User: The target is a glyoxalase from Bacteroidota.

Target sequence: MASKRHLKKNIQAITSDLVNYLYIKRSFLNELSDEKFYEALRKIVAINNEFLSRSNRPKGKNNSKTIKTYYKQLIADFNAQINEVLSIVDETVKDEKKK

Starting nanobody, numbered sequentially: QVQLVESGGGLVQAGGSLRLSCAASGNISNFNVMGWYRQTPGSQRELVATIANINNPFAGNTNYVDSVKGRFTISGDNAKNTVYLQMSSLKPEDTAVYYCNLVQVDDSDSEVYDYWGQGTQVTVSS

Computed backbone of the complex, before any changes:
């Protein structure tokens, strides 16, 4: 119970920080297009909603080993999807080099 | 679907203070960011401050443009769906029309929408 609420709090904190990063890139630095800003924001909301839902509904047949594996995979999937958003937001470096 | 109403602008001498308010009404999602922009004639709107709300209105992080840090404070009132911009130590270069903005993902279609108020004039005389 305490670890589930801690995980949900961390998911919300990370997605909130990422939204702030989008605003810094778009509006303070002019380094992110409106189209990429909206795309990234949609993904962050989807990530937030999906992983909060998955945090509440573990799958694992009420076995503590299987439940631990479930949350380990959840965290890995969450980090992977956060990295996908960062790839969108940080494309400016790649655009300078290749496009 | 969302309406934003700004208030609190006016004429003030340099060094003075003003408090802007922005009341939001309509279908406001828990996943939103509210903020203040300002604009002078002939220029693009400039972001001044934001307050992010993800799953809890007005509990989120704040950010400021460097030129207003230490002088302006953005805050919110969850019960009223209202954000405030407390402006202190005002300078003539703060003279602008100040606009409230809300960006959210609509719960019904998962699309991102920007909403803007009509703006409130702040004039700082020297």

Expert: All structures and binding effects here are model predictions, and experiments might show something different.

User: What happens on changing the binder's valine 33 to lysine and glutamate 111 to aspartate?

Expert: The variant scores below the start, which remains the incumbent. Neither is placed reliably on the target, so contacts cannot explain these CDR1 and CDR3 edits.

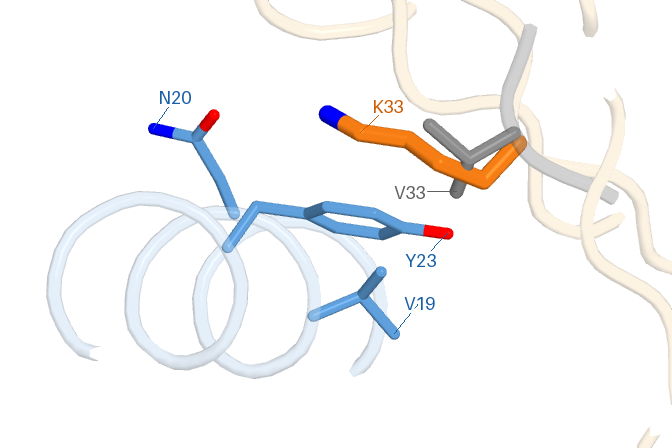
Valine 33 to lysine, with the old side chain gray, the new one orange, and target Val19, Asn20 and Tyr23 blue. Throughout, dashed lines are the polar contacts of just the one model drawn; a bond that most other predictions lack is treated as absent in the text.

User: What about asparagine 101 to methionine and valine 112 to leucine, in CDR3?

Expert: Computed binding goes down, and neither edit is kept. There is still no dependable structure to explain why.

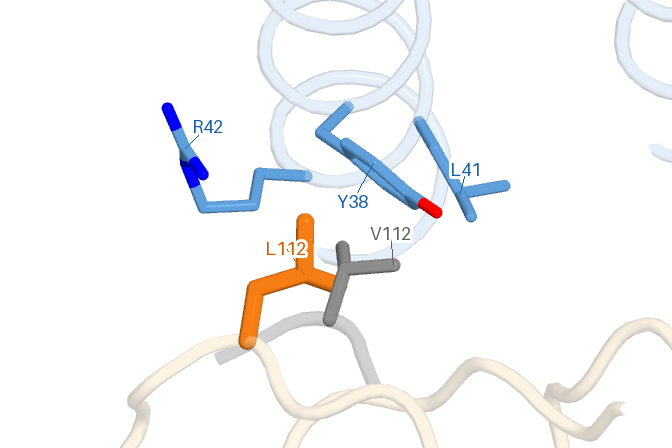
Valine 112 to leucine, with target Tyr38, Leu41 and Arg42.

User: And valine 33 to methionine with aspartate 114 to glutamate?

Expert: Computed binding goes up, making this the incumbent, now with a defined interface. Met33 rests against target Val19, Tyr23 and Leu41. In CDR3, Glu114 forms a salt bridge with target Arg26 and a hydrogen bond to Tyr38. Glutamate's extra carbon may bring its charge within reach, though either edit could account for the gain.

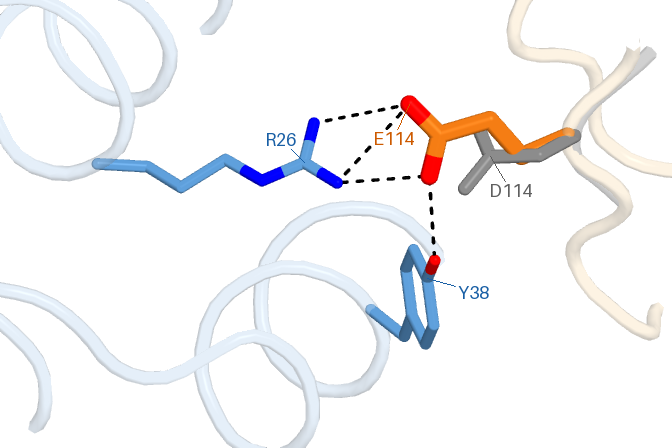
Aspartate 114 to glutamate, with target Arg26 and Tyr38.

User: How do phenylalanine 31 to glycine and asparagine 53 to glycine fare?

Expert: The variant scores about level with the incumbent, which stays. CDR1 loses the ring's contacts with target Val45 and Asn49, while Gly53 in CDR2 grazes target Ser16. New hydrogen bonds may compensate: binder Tyr37 and Asn101 reach target Tyr23, and binder Asn55 reaches target Asn48.

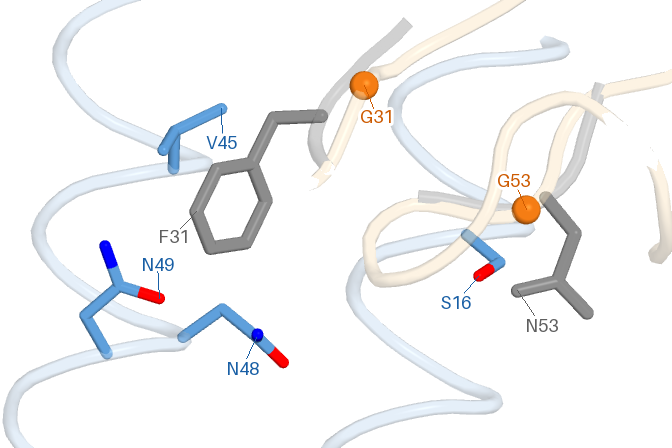
Phenylalanine 31 and asparagine 53 to glycine, with target Ser16, Val45, Asn48 and Asn49.

User: Valine 112 to methionine with glutamate 114 to leucine?

Expert: This scores far below the incumbent and has no reliable placement. Val112 had nestled against target Tyr38, Leu41 and Arg42. Methionine may crowd that spot, and leucine cannot form Glu114's salt bridge.

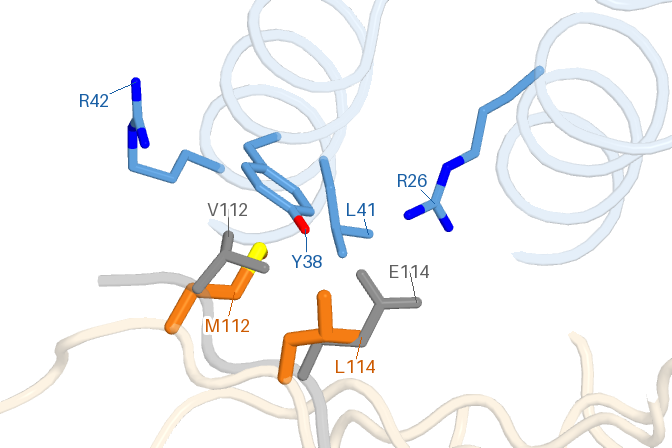
Valine 112 to methionine and glutamate 114 to leucine, overlaid on the incumbent's pose with target Arg26, Tyr38, Leu41 and Arg42.

User: Asparagine 55 to leucine with valine 112 to isoleucine?

Expert: Computed binding drops sharply, so both are discarded. Asn55 in CDR2 only brushed target Gln12 and Asn48, whereas Val112 was well engaged. The variant's docking is uncertain, and the two effects cannot be separated.

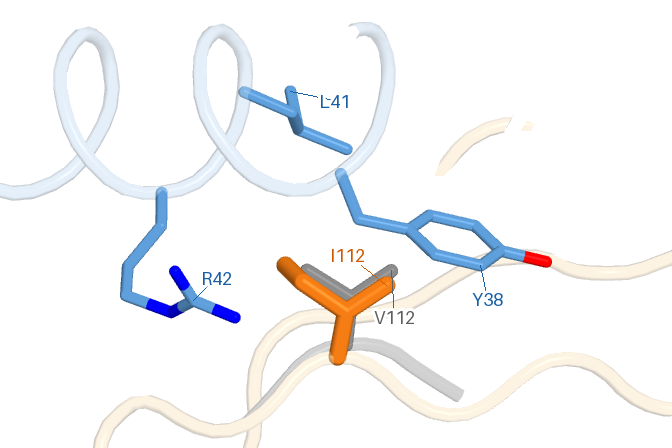
Valine 112 to isoleucine, with target Tyr38, Leu41 and Arg42.

User: Isoleucine 54 to leucine with valine 112 to glutamate?

Expert: The pair is predicted to destabilize the complex greatly and is dropped. Ile54 in CDR2 had leaned on target Asn48, but no clear arrangement remains. Glutamate may be costly to bury beside target Leu41, even with Arg42 nearby.

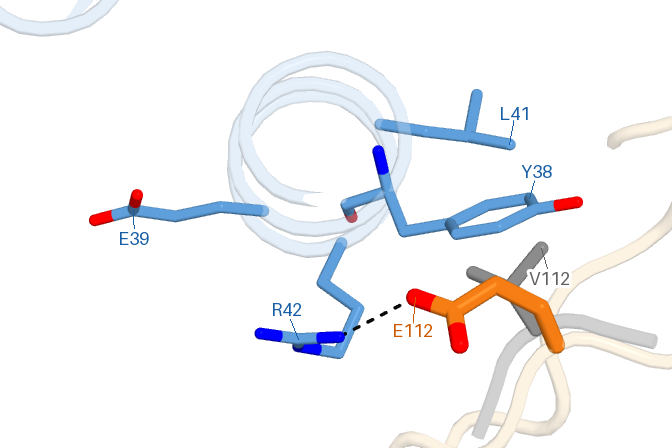
Valine 112 to glutamate, with target Tyr38, Glu39, Leu41 and Arg42.

User: What about methionine 33 to valine and isoleucine 54 to arginine?

Expert: This scores above the incumbent and replaces it. Of methionine's partners, Val33 keeps only target Tyr23. Arg54 gives up target Asn48 without finding a lasting partner, while binder Phe58 picks up target Ser16. These contacts do not readily explain the gain.

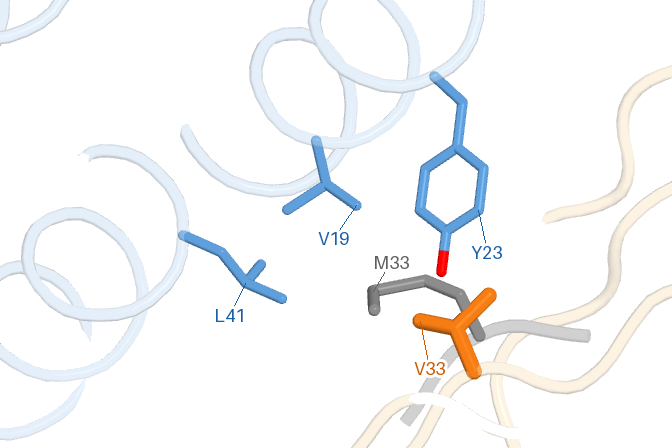
Methionine 33 to valine, with target Val19, Tyr23 and Leu41.

User: Threonine 50 to tyrosine with valine 105 to isoleucine?

Expert: Computed binding goes down, and the incumbent holds. Tyr50 in CDR2 keeps threonine's contact with target Tyr23 and adds a hydrogen bond to Asn20. Ile105 in CDR3 retains target Val45 but loses Leu41, so the larger side chains may fit less snugly.

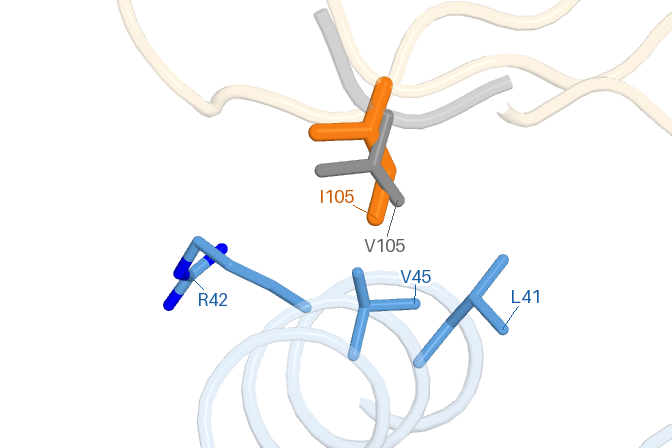
Valine 105 to isoleucine, with target Leu41, Arg42 and Val45.

User: What does valine 112 to asparagine do alone?

Expert: It scores far below the incumbent. Asn112 loses target Tyr38, Leu41 and Arg42, probably because a polar amide suits that largely nonpolar patch poorly. Binder Phe58 also leaves target Asn48, and new contacts from binder Asn61 and Val103 do not make up the difference.

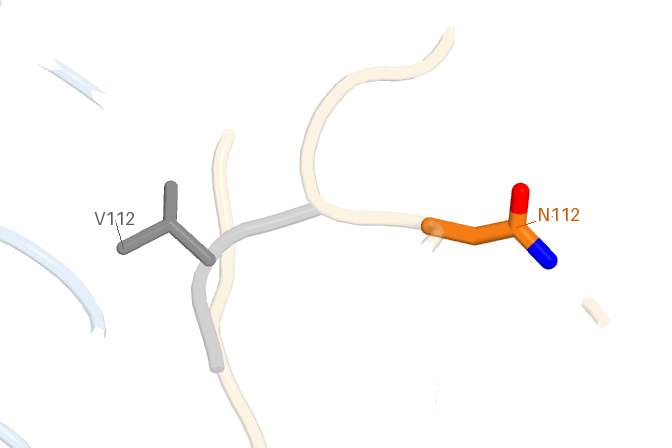
Valine 112 to asparagine, with the incumbent overlaid on the new pose and no target residue near enough to draw.

User: Phenylalanine 58 to leucine with valine 105 to asparagine?

Expert: Computed binding falls steeply, and neither is adopted. Phe58 in CDR2 had covered target Thr15, Ser16 and Asn48, while Val105 met target Leu41 and Val45. The variant has no trustworthy placement. Putting an amide against that hydrophobic pair is one plausible cause.

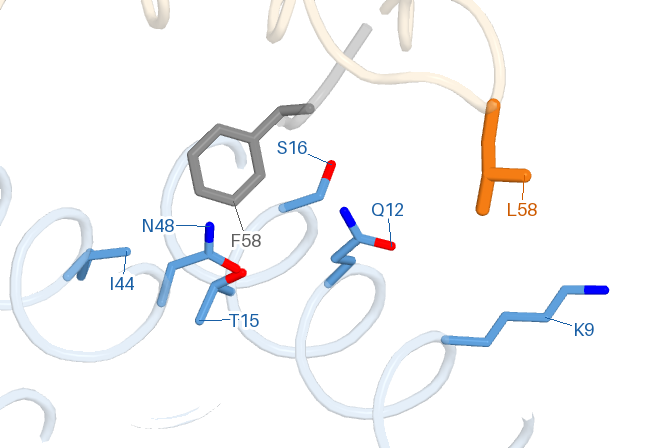
Phenylalanine 58 to leucine, overlaid on the incumbent's pose with target Gln12, Thr15, Ser16 and Asn48.

User: Phenylalanine 31 to valine with valine 112 to lysine?

Expert: The variant scores far below the incumbent, and the binder shifts. Position 31 trades target Leu41 and Val45 for Val19, Lys112 has no stable partner, and Phe58 loses its packing, despite gains at binder Val33 and Tyr37. Repulsion between lysine and target Arg42 may contribute.

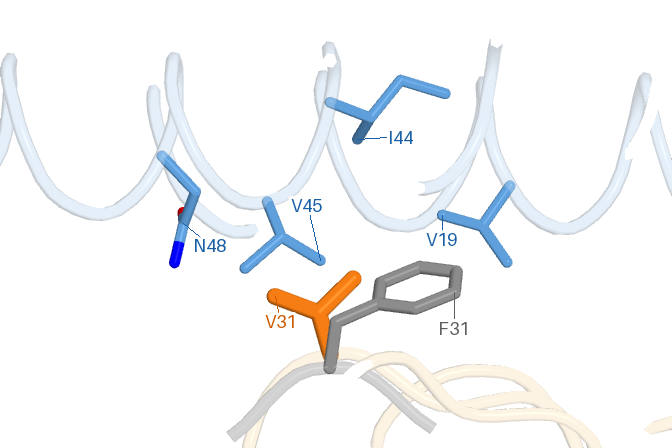
Phenylalanine 31 to valine, with the incumbent overlaid on the new pose near target Val19, Ile44, Val45 and Asn48.

User: Valine 33 to threonine with valine 112 to methionine?

Expert: These are predicted to destabilize the complex severely and are dropped. With no settled structure, the cause is uncertain: threonine adds polarity where Val33 met target Tyr23, and methionine may be too long beside target Tyr38.

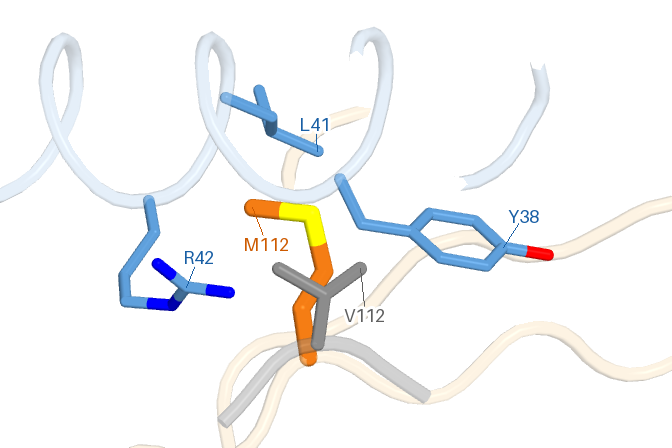
Valine 112 to methionine, overlaid on the incumbent's pose with target Tyr38, Leu41 and Arg42.

User: And valine 103 to methionine alone?

Expert: It scores far below the incumbent and cannot be placed reliably. Val103 in CDR3 only skims target Tyr23, Phe37 and Leu41, but light contact apparently need not mean room for a longer side chain.

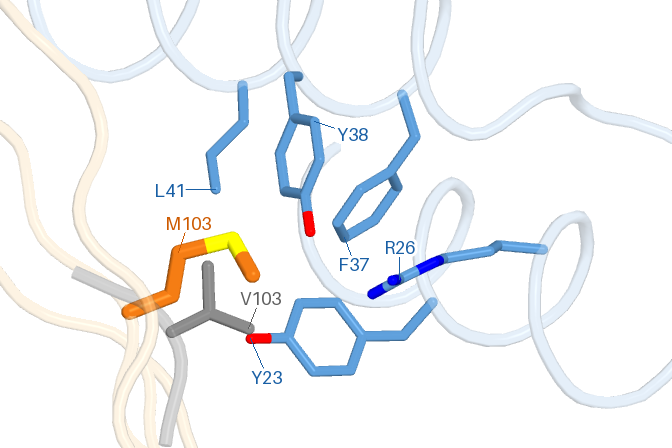
Valine 103 to methionine, with target Tyr23, Arg26, Phe37, Tyr38 and Leu41.

User: Valine 112 to isoleucine by itself?

Expert: Computed binding plunges, so the incumbent stays. One added carbon turns defined packing against target Tyr38, Leu41 and Arg42 into uncertain docking. Both residues are hydrophobic and branched, which suggests a tight size limit.

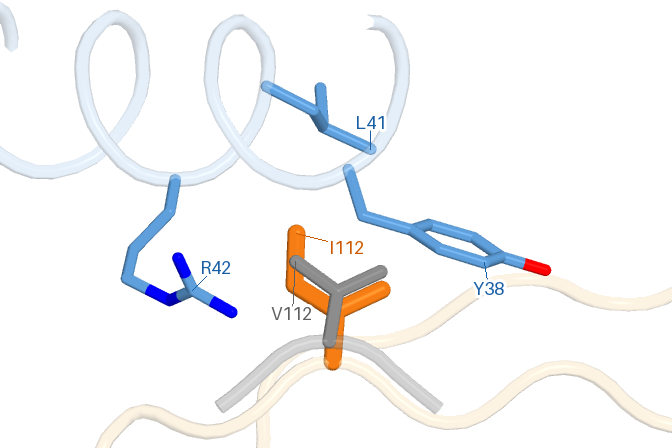
Valine 112 to isoleucine, beside target Tyr38, Leu41 and Arg42.

User: Alanine 52 to isoleucine, in CDR2?

Expert: This is predicted to stabilize the complex and becomes the incumbent. Alanine had no lasting contact, whereas Ile52 reaches target Ser16 and Val19, probably filling a gap. Nearby, binder Arg54 gains hydrogen bonds to target Thr15 and the Gln12 backbone, while binder Phe58 leaves target Thr15, Ser16 and Asn48.

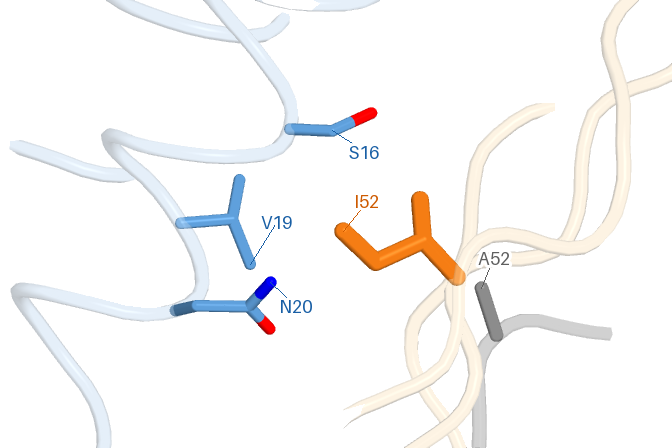
Alanine 52 to isoleucine, with target Ser16, Val19 and Asn20.

User: Threonine 50 to alanine with valine 105 to alanine?

Expert: The pair scores far below the incumbent, with no dependable placement. Thr50 had touched target Tyr23, and Val105 target Val45. Alanine is probably too short to preserve one or both contacts.

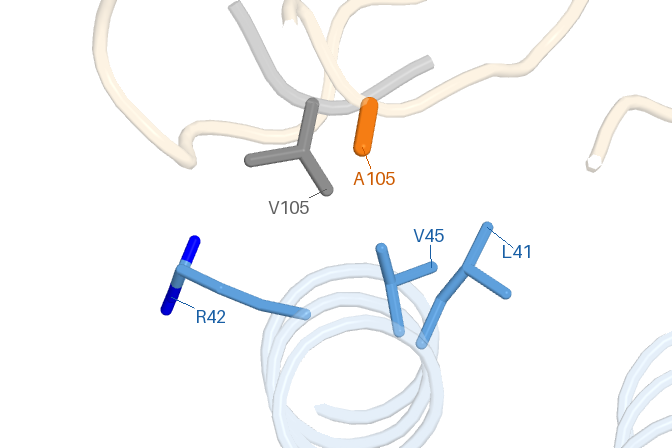
Valine 105 to alanine, with target Leu41, Arg42 and Val45.

User: Valine 33 to isoleucine with arginine 54 to valine?

Expert: Computed binding goes down, and neither is kept. Ile33 adds target Leu41 to Val19 and Tyr23, but Val54 forfeits arginine's hydrogen bonds to target Gln12, Thr15, Ser16 and Asn48, plausibly the greater effect. Binder Phe58 regains some packing, while binder Leu47 loses target Tyr23.

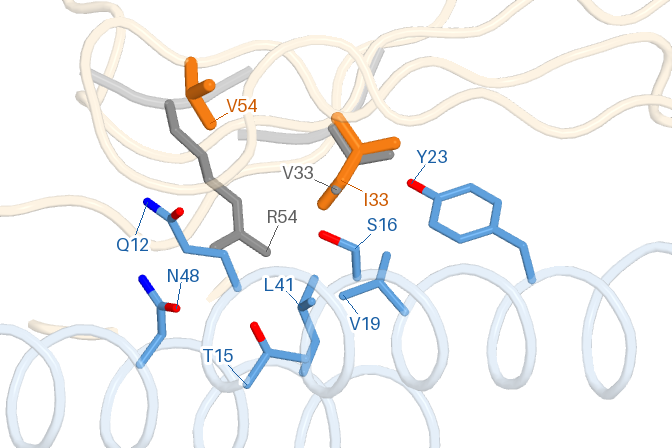
Valine 33 to isoleucine and arginine 54 to valine, with target Gln12, Thr15, Ser16, Val19, Tyr23, Leu41 and Asn48.

User: Phenylalanine 58 to leucine with valine 112 to glycine?

Expert: This scores above the incumbent and takes its place. Leu58 keeps target Gln12 but releases Lys8, and Gly112 only grazes valine's partners, target Tyr38 and Arg42. Binder Val105 replaces Val103 against target Leu41, and binder Asn61 loses its hydrogen bond to target Ser16. Glycine may let CDR3 settle more comfortably, though neither edit is isolated.

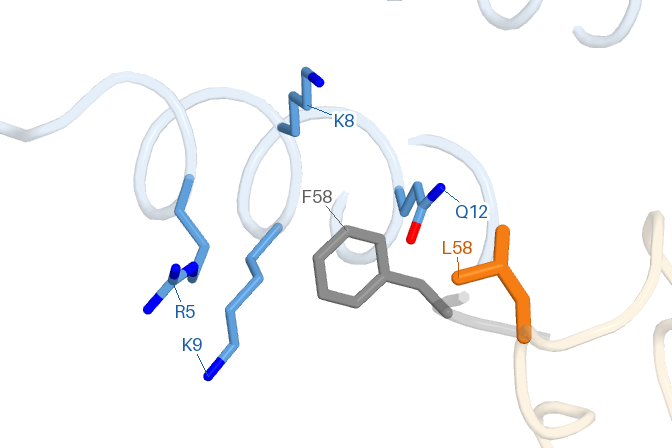
Phenylalanine 58 to leucine, with target Arg5, Lys8, Lys9 and Gln12.

User: Which design is best overall?

Expert: The best is that incumbent: QVQLVESGGGLVQAGGSLRLSCAASGNISNFNVMGWYRQTPGSQRELVATIINRNNPLAGNTNYVDSVKGRFTISGDNAKNTVYLQMSSLKPEDTAVYYCNLVQVDDSDSEGYEYWGQGTQVTVSS

It scores far above the start and has a confidently predicted interface. It carries alanine 52 to isoleucine, isoleucine 54 to arginine, phenylalanine 58 to leucine, valine 112 to glycine and aspartate 114 to glutamate.

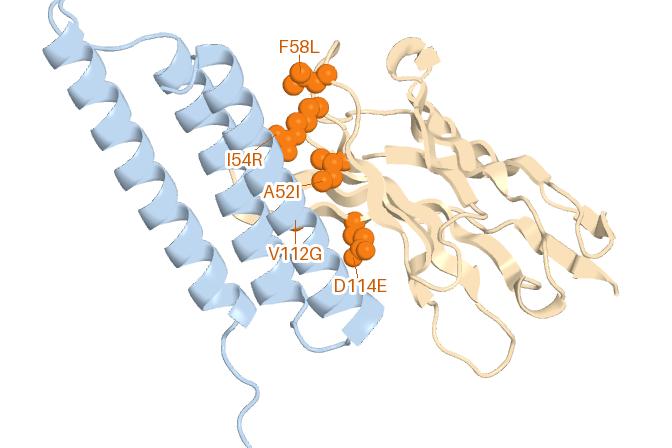
The final complex, with the target pale blue, the binder pale orange and side chains that differ from the start as orange spheres.

User: What does this target want from a binder?

Expert: The predictions favor closely fitted, mostly hydrophobic side chains against its helices: binder Ile52 on target Ser16 and Val19, Val33 and Thr50 on target Tyr23, Val103 on target Tyr38, and Val105 on target Leu41, Arg42 and Val45. Binder Phe31 joins this patch but may be dispensable, and framework Tyr37, Leu47 and Val65 extend it to target Ser27 and Phe28.

They also favor long, charged side chains at two sites: Arg54 hydrogen-bonding to target Gln12, Thr15, Ser16 and Asn48, and Glu114 pairing with target Arg26 and Tyr38. The evidence for both comes from paired edits.

At binder position 112 they favor glycine, seen only alongside Leu58, or valine. They disfavor larger or polar side chains there, methionine at 103 and, less certainly, replacing Val105.